# Mutations in a minibinder against a gammaproteobacterial ASCH domain

The target was an ASCH domain-containing protein from Gammaproteobacteria. Its site comprised an exposed N-terminal β-strand, an adjoining sheet surface rich in isoleucine, and a neighbouring region of loops and helices.

Target sequence: MEKEITITINIKSNNIPIEYSDGNTHIVGLMDKPFGAIKSGKKTVEIRANSDERPFDYSTVKANHTLRFINEESGESMDTRVVRVTHYPNVKALFETEGTEKTLSVPWSVEQGIQLIHSFTGYKECIEKHGVYAIEIWVI

Starting binder sequence: MKVIIEIEPGEDSLDVTVTIKAEDSEAIDTAAKAIFAVKRYIRDWALARGDKNADSSKNSPDAV

Predicted complex (target, then binder):
Amino acid sequence: MEKEITITINIKSNNIPIEYSDGNTHIVGLMDKPFGAIKSGKKTVEIRANSDERPFDYSTVKANHTLRFINEESGESMDTRVVRVTHYPNVKALFETEGTEKTLSVPWSVEQGIQLIHSFTGYKECIEKHGVYAIEIWVI
Amino acid sequence: MKVIIEIEPGEDSLDVTVTIKAEDSEAIDTAAKAIFAVKRYIRDWALARGDKNADSSKNSPDAV
Repeated sequence: MEKEITITINIKSNNIPIEYSDGNTHIVGLMDKPFGAIKSGKKTVEIRANSDERPFDYSTVKANHTLRFINEESGESMDTRVVRVTHYPNVKALFETEGTEKTLSVPWSVEQGIQLIHSFTGYKECIEKHGVYAIEIWVI
Repeated sequence: MKVIIEIEPGEDSLDVTVTIKAEDSEAIDTAAKAIFAVKRYIRDWALARGDKNADSSKNSPDAV
């Protein structure tokens, strides 16, 4: 049976996240470096946050769901199995528990990791309001 | 399979609608590919207009 999907995107020409879900399979974008880090097994925890400006709700990501990454530079995709999802009140709490080695694609200190996440437009405020998710994955 | 992409340009924005008719087994993969293609198109459209922030994936957690 055919399925009809309608995706509506209102874009101000400068930041379009790849975020979509059918409930059990969730699609998100990654730049090449973190994509490669997950593919190689160096990065096993993805960091995501909700935003009032985007409809995707990361609380819907559950263990045993599929998290599909799209390499935003190449178009390559990769499926991973969600192992667990942990919700933290802030980035500091996340990094104190998870470390930065398996969560980031570069070897950064906790303080550097916090500064990086907070430097993304609007993310400090979004995380203060909604918290932040650590999503552990296994490459299929 | 059928993918329809409708683009309505505004003054400083685009409204994009992607409609996909596909078998259940192909639907999510087709959606992923369609979203990627749309993102590339919109980035190129914005860059052609002089918007240097068009590739803002580098300024997001997608980059780490």

The 64-residue binder paired its second strand with the target's N-terminal strand, laid its helix across the sheet, and extended its C-terminal loop toward target Met31 and Phe120. All structures and outcomes here were computed predictions, not laboratory measurements. Each mutant was compared with the working design, meaning the best binder up to that point.

## T30V

As far as binding the target went, T30V was predicted to be neutral. Neither threonine nor the similarly sized valine kept a steady target contact from this helix position, so the lost hydroxyl probably mattered little. The working design kept Thr30.

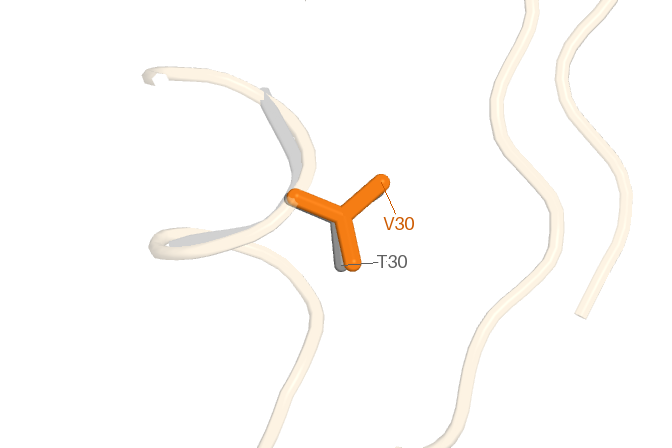
T30V, with the old side chain gray and the new one orange; target residues, blue in close-ups, are too distant to be drawn here. In every panel, a dashed line is a polar contact in that particular model; the text counts only contacts that most of the models share.

## D12E and A32I

When D12E and A32I were modeled together, the complex was destabilized. Binder Asp12, in a loop, had only grazed target Ile11, Lys12 and Ser13, whereas Ala32 in the binder helix had rested against target Ile27 and Ile70. The mutant could not be placed reliably. Isoleucine may have crowded the helix against the sheet, but the mutations were not separated, and neither was kept.

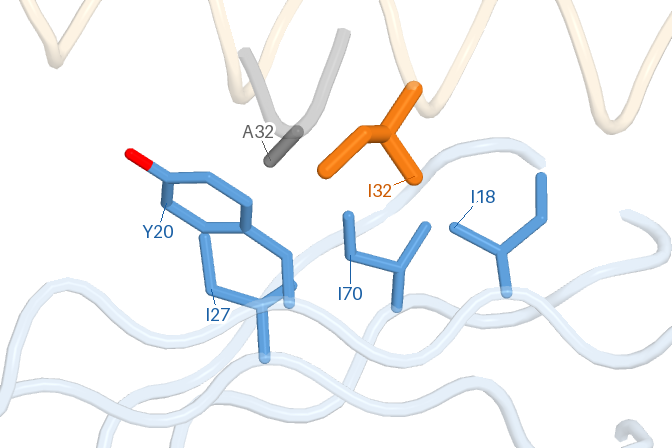
A32I with target Ile18, Tyr20, Ile27 and Ile70.

## V18Y and S60Q

Where V18Y and S60Q were made, the binder's predicted affinity slipped. Val18 in the binder strand had paired its backbone with target Ile7, while Ser60 in the binder's terminal loop had brushed target Phe120. No dependable binding mode emerged. A bulky ring could have hindered strand pairing, although the glutamine may also have contributed. Both were dropped.

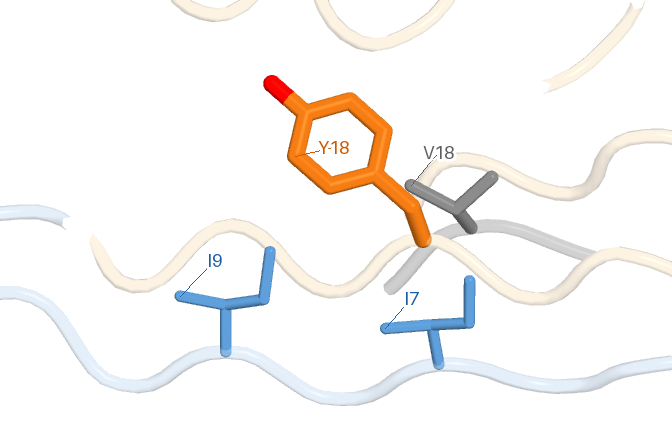
V18Y laid onto the earlier design's pose, with target Ile7 and Ile9.

## T19I

For target binding, T19I was computed to be neutral. Thr19 in the binder strand had leaned on target Glu4, whereas isoleucine only skimmed target Thr6, Ile7 and Thr8. Binder Ser56 also lost its packing against target Asn15. Threonine and isoleucine are both β-branched and suit strands, which may explain the tolerance. The mutation was not adopted.

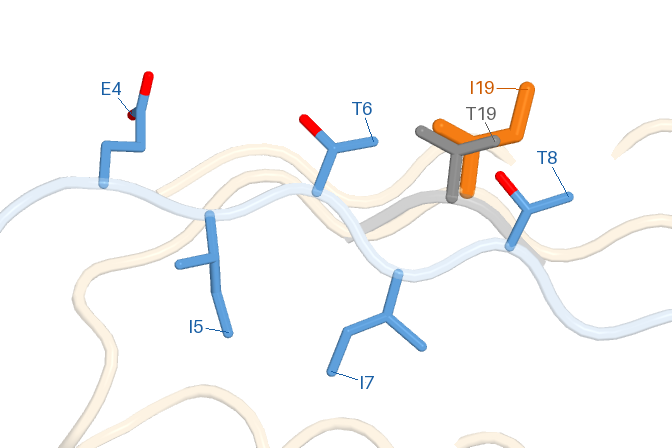
T19I with the target strand from Glu4 to Thr8.

## V38W and S60V

Modeling V38W with S60V destabilized the complex. Val38 in the binder helix had made no lasting target contact, and binder Ser60 had scarcely reached target Phe120. The mutant's placement was uncertain, and these sparse contacts did not explain the loss. Neither mutation was carried forward.

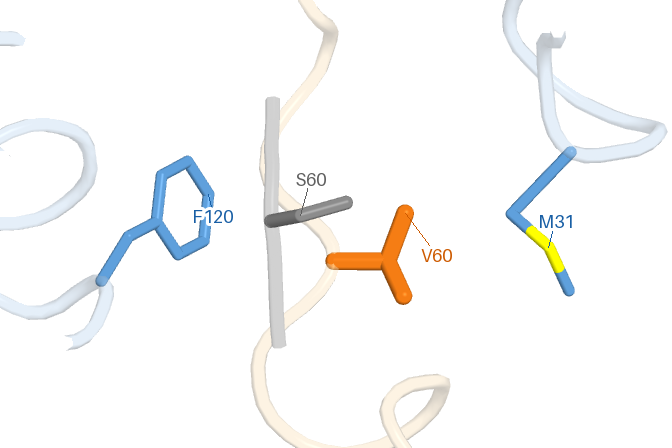
S60V laid onto the earlier design's pose, with target Met31 and Phe120.

## I20N and F36I

With I20N and F36I in place, expected affinity fell. Ile20 in the binder strand had paired with target Ile5, and Phe36 in the binder helix had lain against target Ile70, Glu72, Ser74 and Gly75. No reliable complex was obtained. Asparagine is polar and a poor strand former, and isoleucine lacks a ring's broad face, so either could have been responsible. Both were discarded.

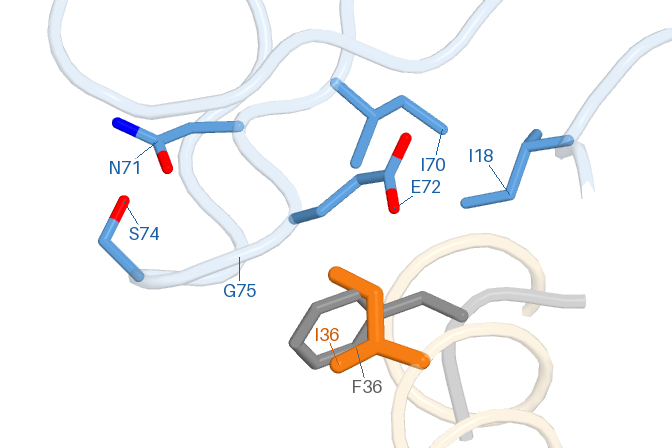
F36I with target Ile18, Ile70, Glu72, Ser74 and Gly75.

## D24E

As far as predicted binding went, D24E was beneficial. At the start of the binder helix, Asp24 had made only glancing contact with target Met1 and Lys3. Glutamate formed a backbone hydrogen bond with target Lys3 and settled against target Ile5, perhaps helped by its extra methylene. Binder Ile42 gained contact with target Asn14, while binder Ala32 left target Ile70 and binder Val64 lost its backbone pairing with target Ser105.

The strand register also moved by two residues, so that binder Val18 now paired with target Ile9. The benefit may therefore not have been purely local. D24E entered the working design.

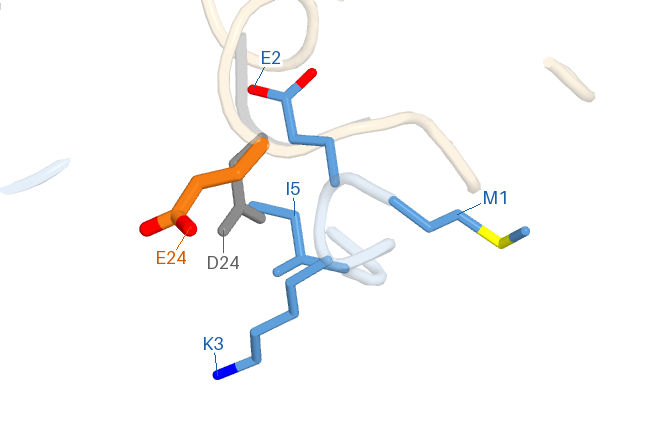
D24E with target Met1, Glu2, Lys3 and Ile5.

## F36M

When F36M was modeled, the complex was destabilized. The ring of binder Phe36 had covered target Ile70 and the following loop, and with methionine the binder had no well-defined position. Methionine is hydrophobic but flexible, so the result suggested that this patch favored a flat, rigid side chain, consistent with the earlier mutant containing F36I. Phenylalanine was retained.

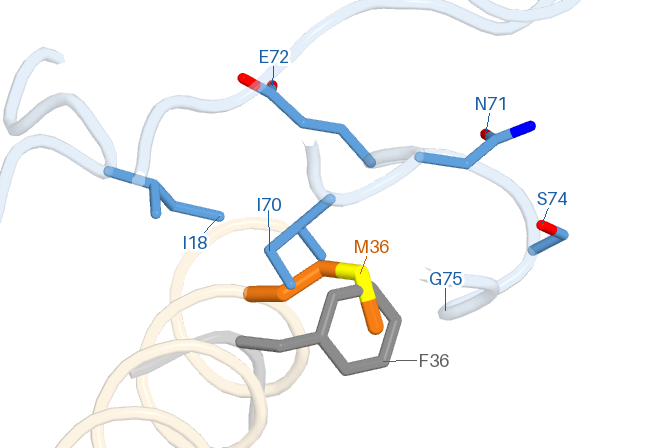
F36M with target Ile18, Ile70, Glu72, Ser74 and Gly75.

## V18R

Where V18R was made, predicted affinity dropped sharply. Binder Val18 had sat in the middle of the paired strand, hydrogen-bonded to the backbone of target Ile9, and the mutant gave no trustworthy arrangement. Arginine probably forced a long, charged side chain among target isoleucines. Excess bulk would also fit the earlier mutant containing V18Y. Valine stayed.

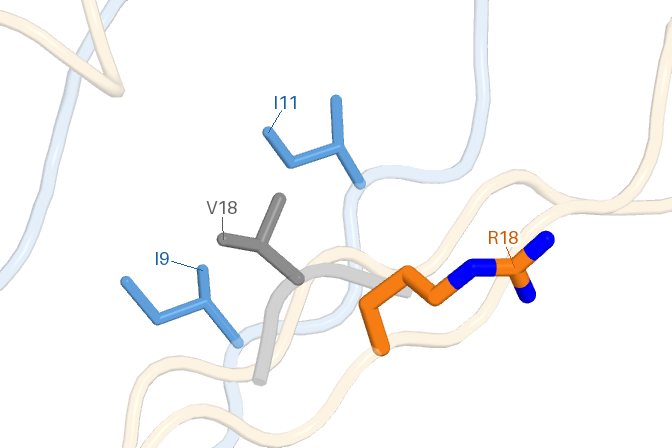
V18R laid onto the earlier design's pose, with target Ile9 and Ile11.

## A22E

In terms of computed binding, A22E was neutral. At the end of the binder strand, alanine had paired with target Ile5, whereas glutamate paired with target Lys3. Binder Phe36 gained packing against target Ile18, as did binder Lys39 against target Glu72, without net benefit. The position seemed to act mainly through its backbone, and the working design was unchanged.

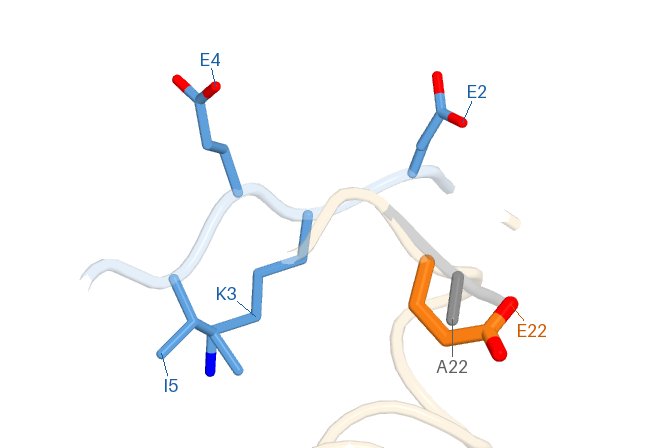
A22E with target Glu2, Lys3, Glu4 and Ile5.

## V38F

The modeled complex was destabilized by V38F. In the working design, Val38 of the binder helix now touched target Ile11, but the mutant could not be positioned with confidence. Together with the mutant containing V38W, this suggested too little room for an aromatic ring. V38F was set aside.

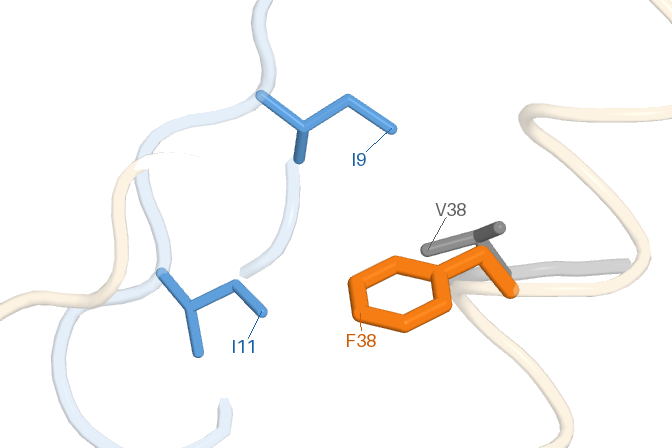
V38F with target Ile9 and Ile11.

## I35Y

With I35Y, expected affinity fell steeply. Ile35 in the binder helix had nestled among target Ile9, Ile18 and Tyr20, and no convincing binding mode remained after its replacement. Tyrosine probably overfilled this hydrophobic centre, where its hydroxyl would also be costly to bury. The mutation was rejected.

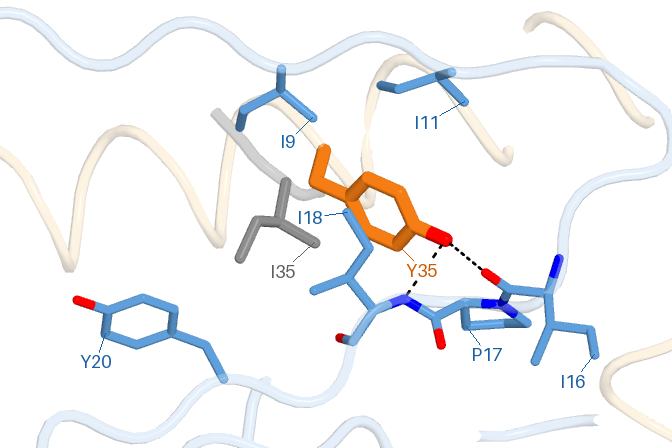
I35Y with target Ile9, Ile11, Ile16, Ile18 and Tyr20.

## I42A

As far as binding the target went, I42A was predicted to be highly beneficial. Ile42, late in the binder helix, had contacted the polar target Asn14, whereas alanine met target Ile16. Binder Val38 switched from target Ile11 to Ile16, and binder Ser13 gained contact with the target's own Ser13. The smaller side chain plausibly let the helix seat more comfortably against this target loop. I42A joined D24E in the working design.

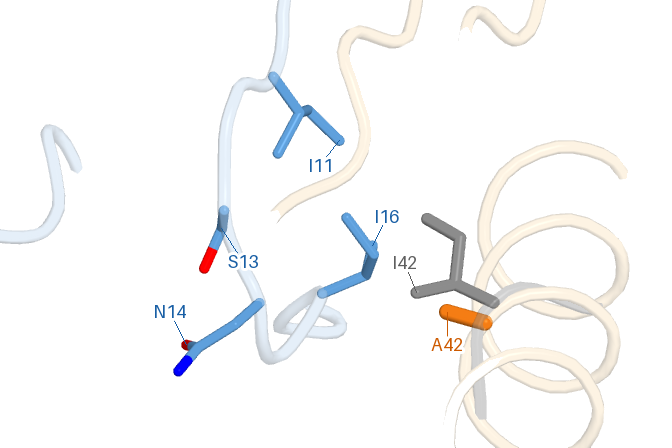
I42A with target Ile11, Ser13, Asn14 and Ile16.

## T19K and K39Y

When T19K and K39Y were modeled together, the complex was stabilized. Position 19 of the binder strand touched the target only lightly before and after. In the binder helix, Lys39 had hydrogen-bonded to target Asn15 and the backbone of target Ile16, and lain against target Ile18 and Glu72. Tyrosine gave up those bonds and spread over target Ile16, Ile18 and Glu72.

The binder also shifted. Its Leu14 paired with target Ile11 instead of Ser13, restoring the starting register, and binder Ser13 and Asp15 gained hydrogen bonds to target Asn10. A ring may have suited the target isoleucines better than a charged chain, but neither mutation was tested alone. Both were carried forward.

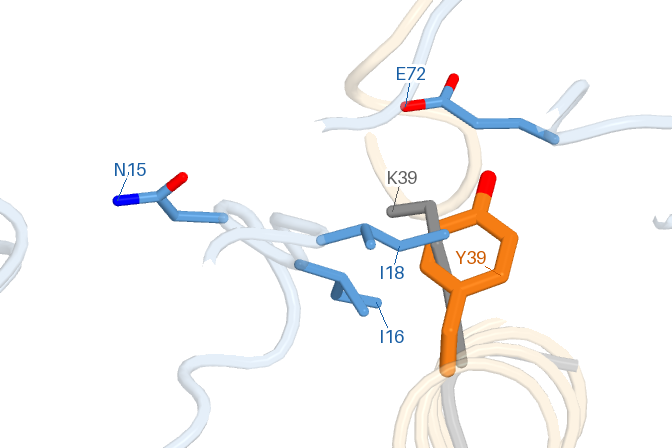
K39Y with target Asn15, Ile16, Ile18 and Glu72.

## L14I and W45V

Where L14I and W45V were made, computed affinity slipped. Ile14 in the binder strand preserved the backbone pairing with target Ile11 and added packing against it. Trp45 in the binder helix had reached target Ser13, but valine held no steady contact. Binder Ala46, Ser57 and Lys58 also lost interactions with target Ser13, Glu72 and Met31, respectively. Removing the large ring may have loosened this end of the binder, though a cost from L14I could not be excluded. Neither was kept.

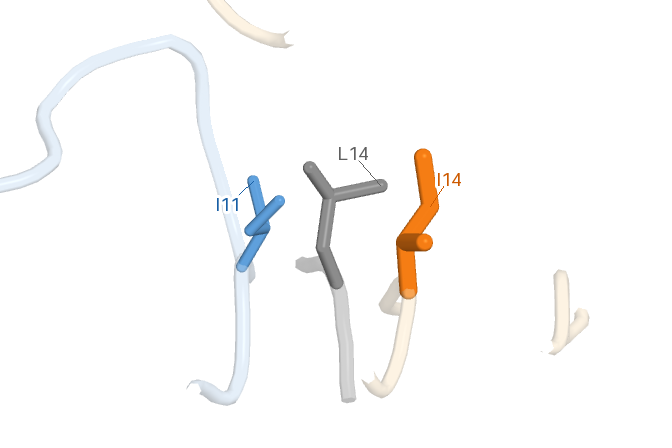
L14I with target Ile11.

## D29Y

For predicted binding, D29Y was severely detrimental. Asp29 in the binder helix had formed a salt bridge with target Arg68, whereas tyrosine merely brushed target Arg68 and Ser77. Binder Ile28 lost contact with target Tyr20 and Asp22, and binder Ala31 with target Tyr20. The charge pair thus appeared to anchor the early turns of the helix, and aspartate was retained.

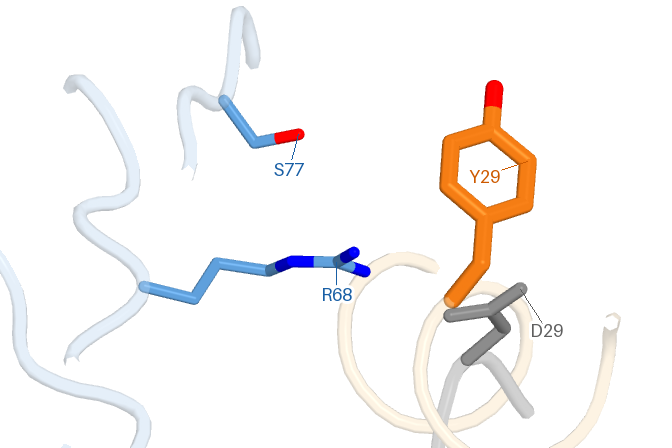
D29Y with target Arg68 and Ser77.

## A27V and I35L

Modeling A27V with I35L stabilized the complex. In the binder helix, Ala27 had hardly reached target Lys3 and Ile5, whereas valine rested against that isoleucine. Binder Leu35 kept its predecessor's contacts with target Ile7 and Ile18, but not Tyr20. Binder Lys19, Ile20 and Glu24 gained packing against target Thr6, Ile5 and Lys3, respectively, while binder Ala31 left target Tyr20 and binder Val64 left target Leu104 and Leu116. A closer fit along the target's first strand may have outweighed these losses, although neither mutation could be credited alone. Both were adopted.

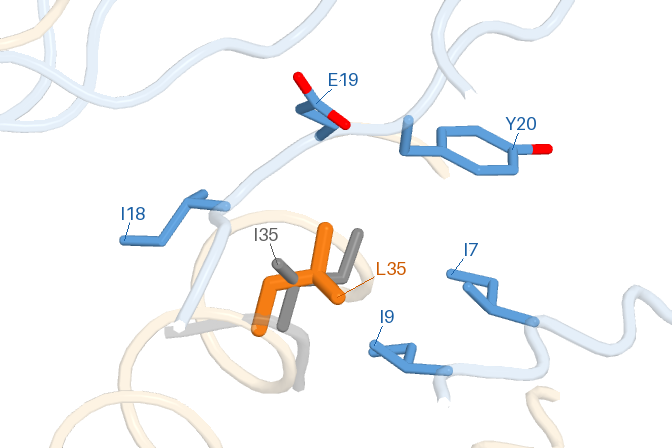
I35L with target Ile7, Ile9, Ile18 and Tyr20.

## The final design

The best design carried T19K, D24E, A27V, I35L, K39Y and I42A. It ranked far above the starting binder, and its interface was predicted with confidence.

Final binder sequence: MKVIIEIEPGEDSLDVTVKIKAEESEVIDTAAKALFAVYRYARDWALARGDKNADSSKNSPDAV

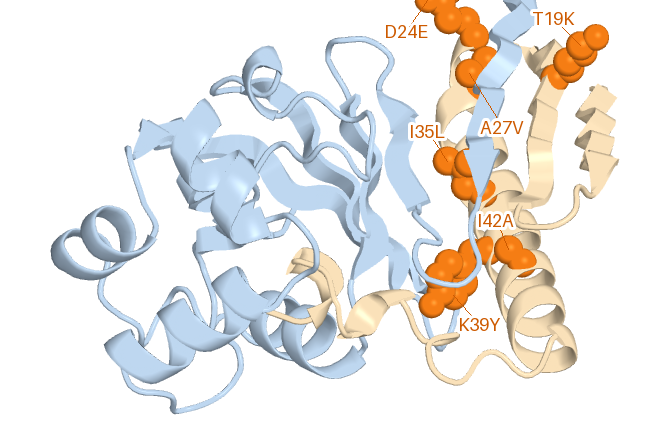
The whole final complex, with the target pale blue, the binder pale orange, and side chains that differ from the start as orange spheres.

## What the predictions favored against this target

The predictions favored a binder strand whose Leu14, Val16, Val18, Ile20 and Ala22 paired with the target backbone from Ile11 to Lys3. Compact, hydrophobic valine suited binder position 18, while positions 19 and 22 tolerated change. The binder's terminal loop added salt bridges from Asp62 to target Arg48 and Arg54, although that aspartate was never varied.

Along the binder helix, the favored side chains were an acid at 29 facing target Arg68, an aliphatic group at 35 over the sheet, phenylalanine at 36 against target Ile70, and a small alanine at 42 beside target Ile16. Glutamate was preferred to aspartate at binder position 24. Binder Val27, Leu35, Tyr39 and Trp45 supplied further packing, but their support came only from paired mutations.

The changes to avoid in the binder, according to the predictions, were arginine at 18, aromatic rings at 35 or 38, and loss of the ring at 36 or the acid at 29. Less certainly, extra bulk at 18 or 32 was also disfavored. Across this largely hydrophobic site, the favored side chains appeared to be those sized to the available space, even when that meant a smaller one.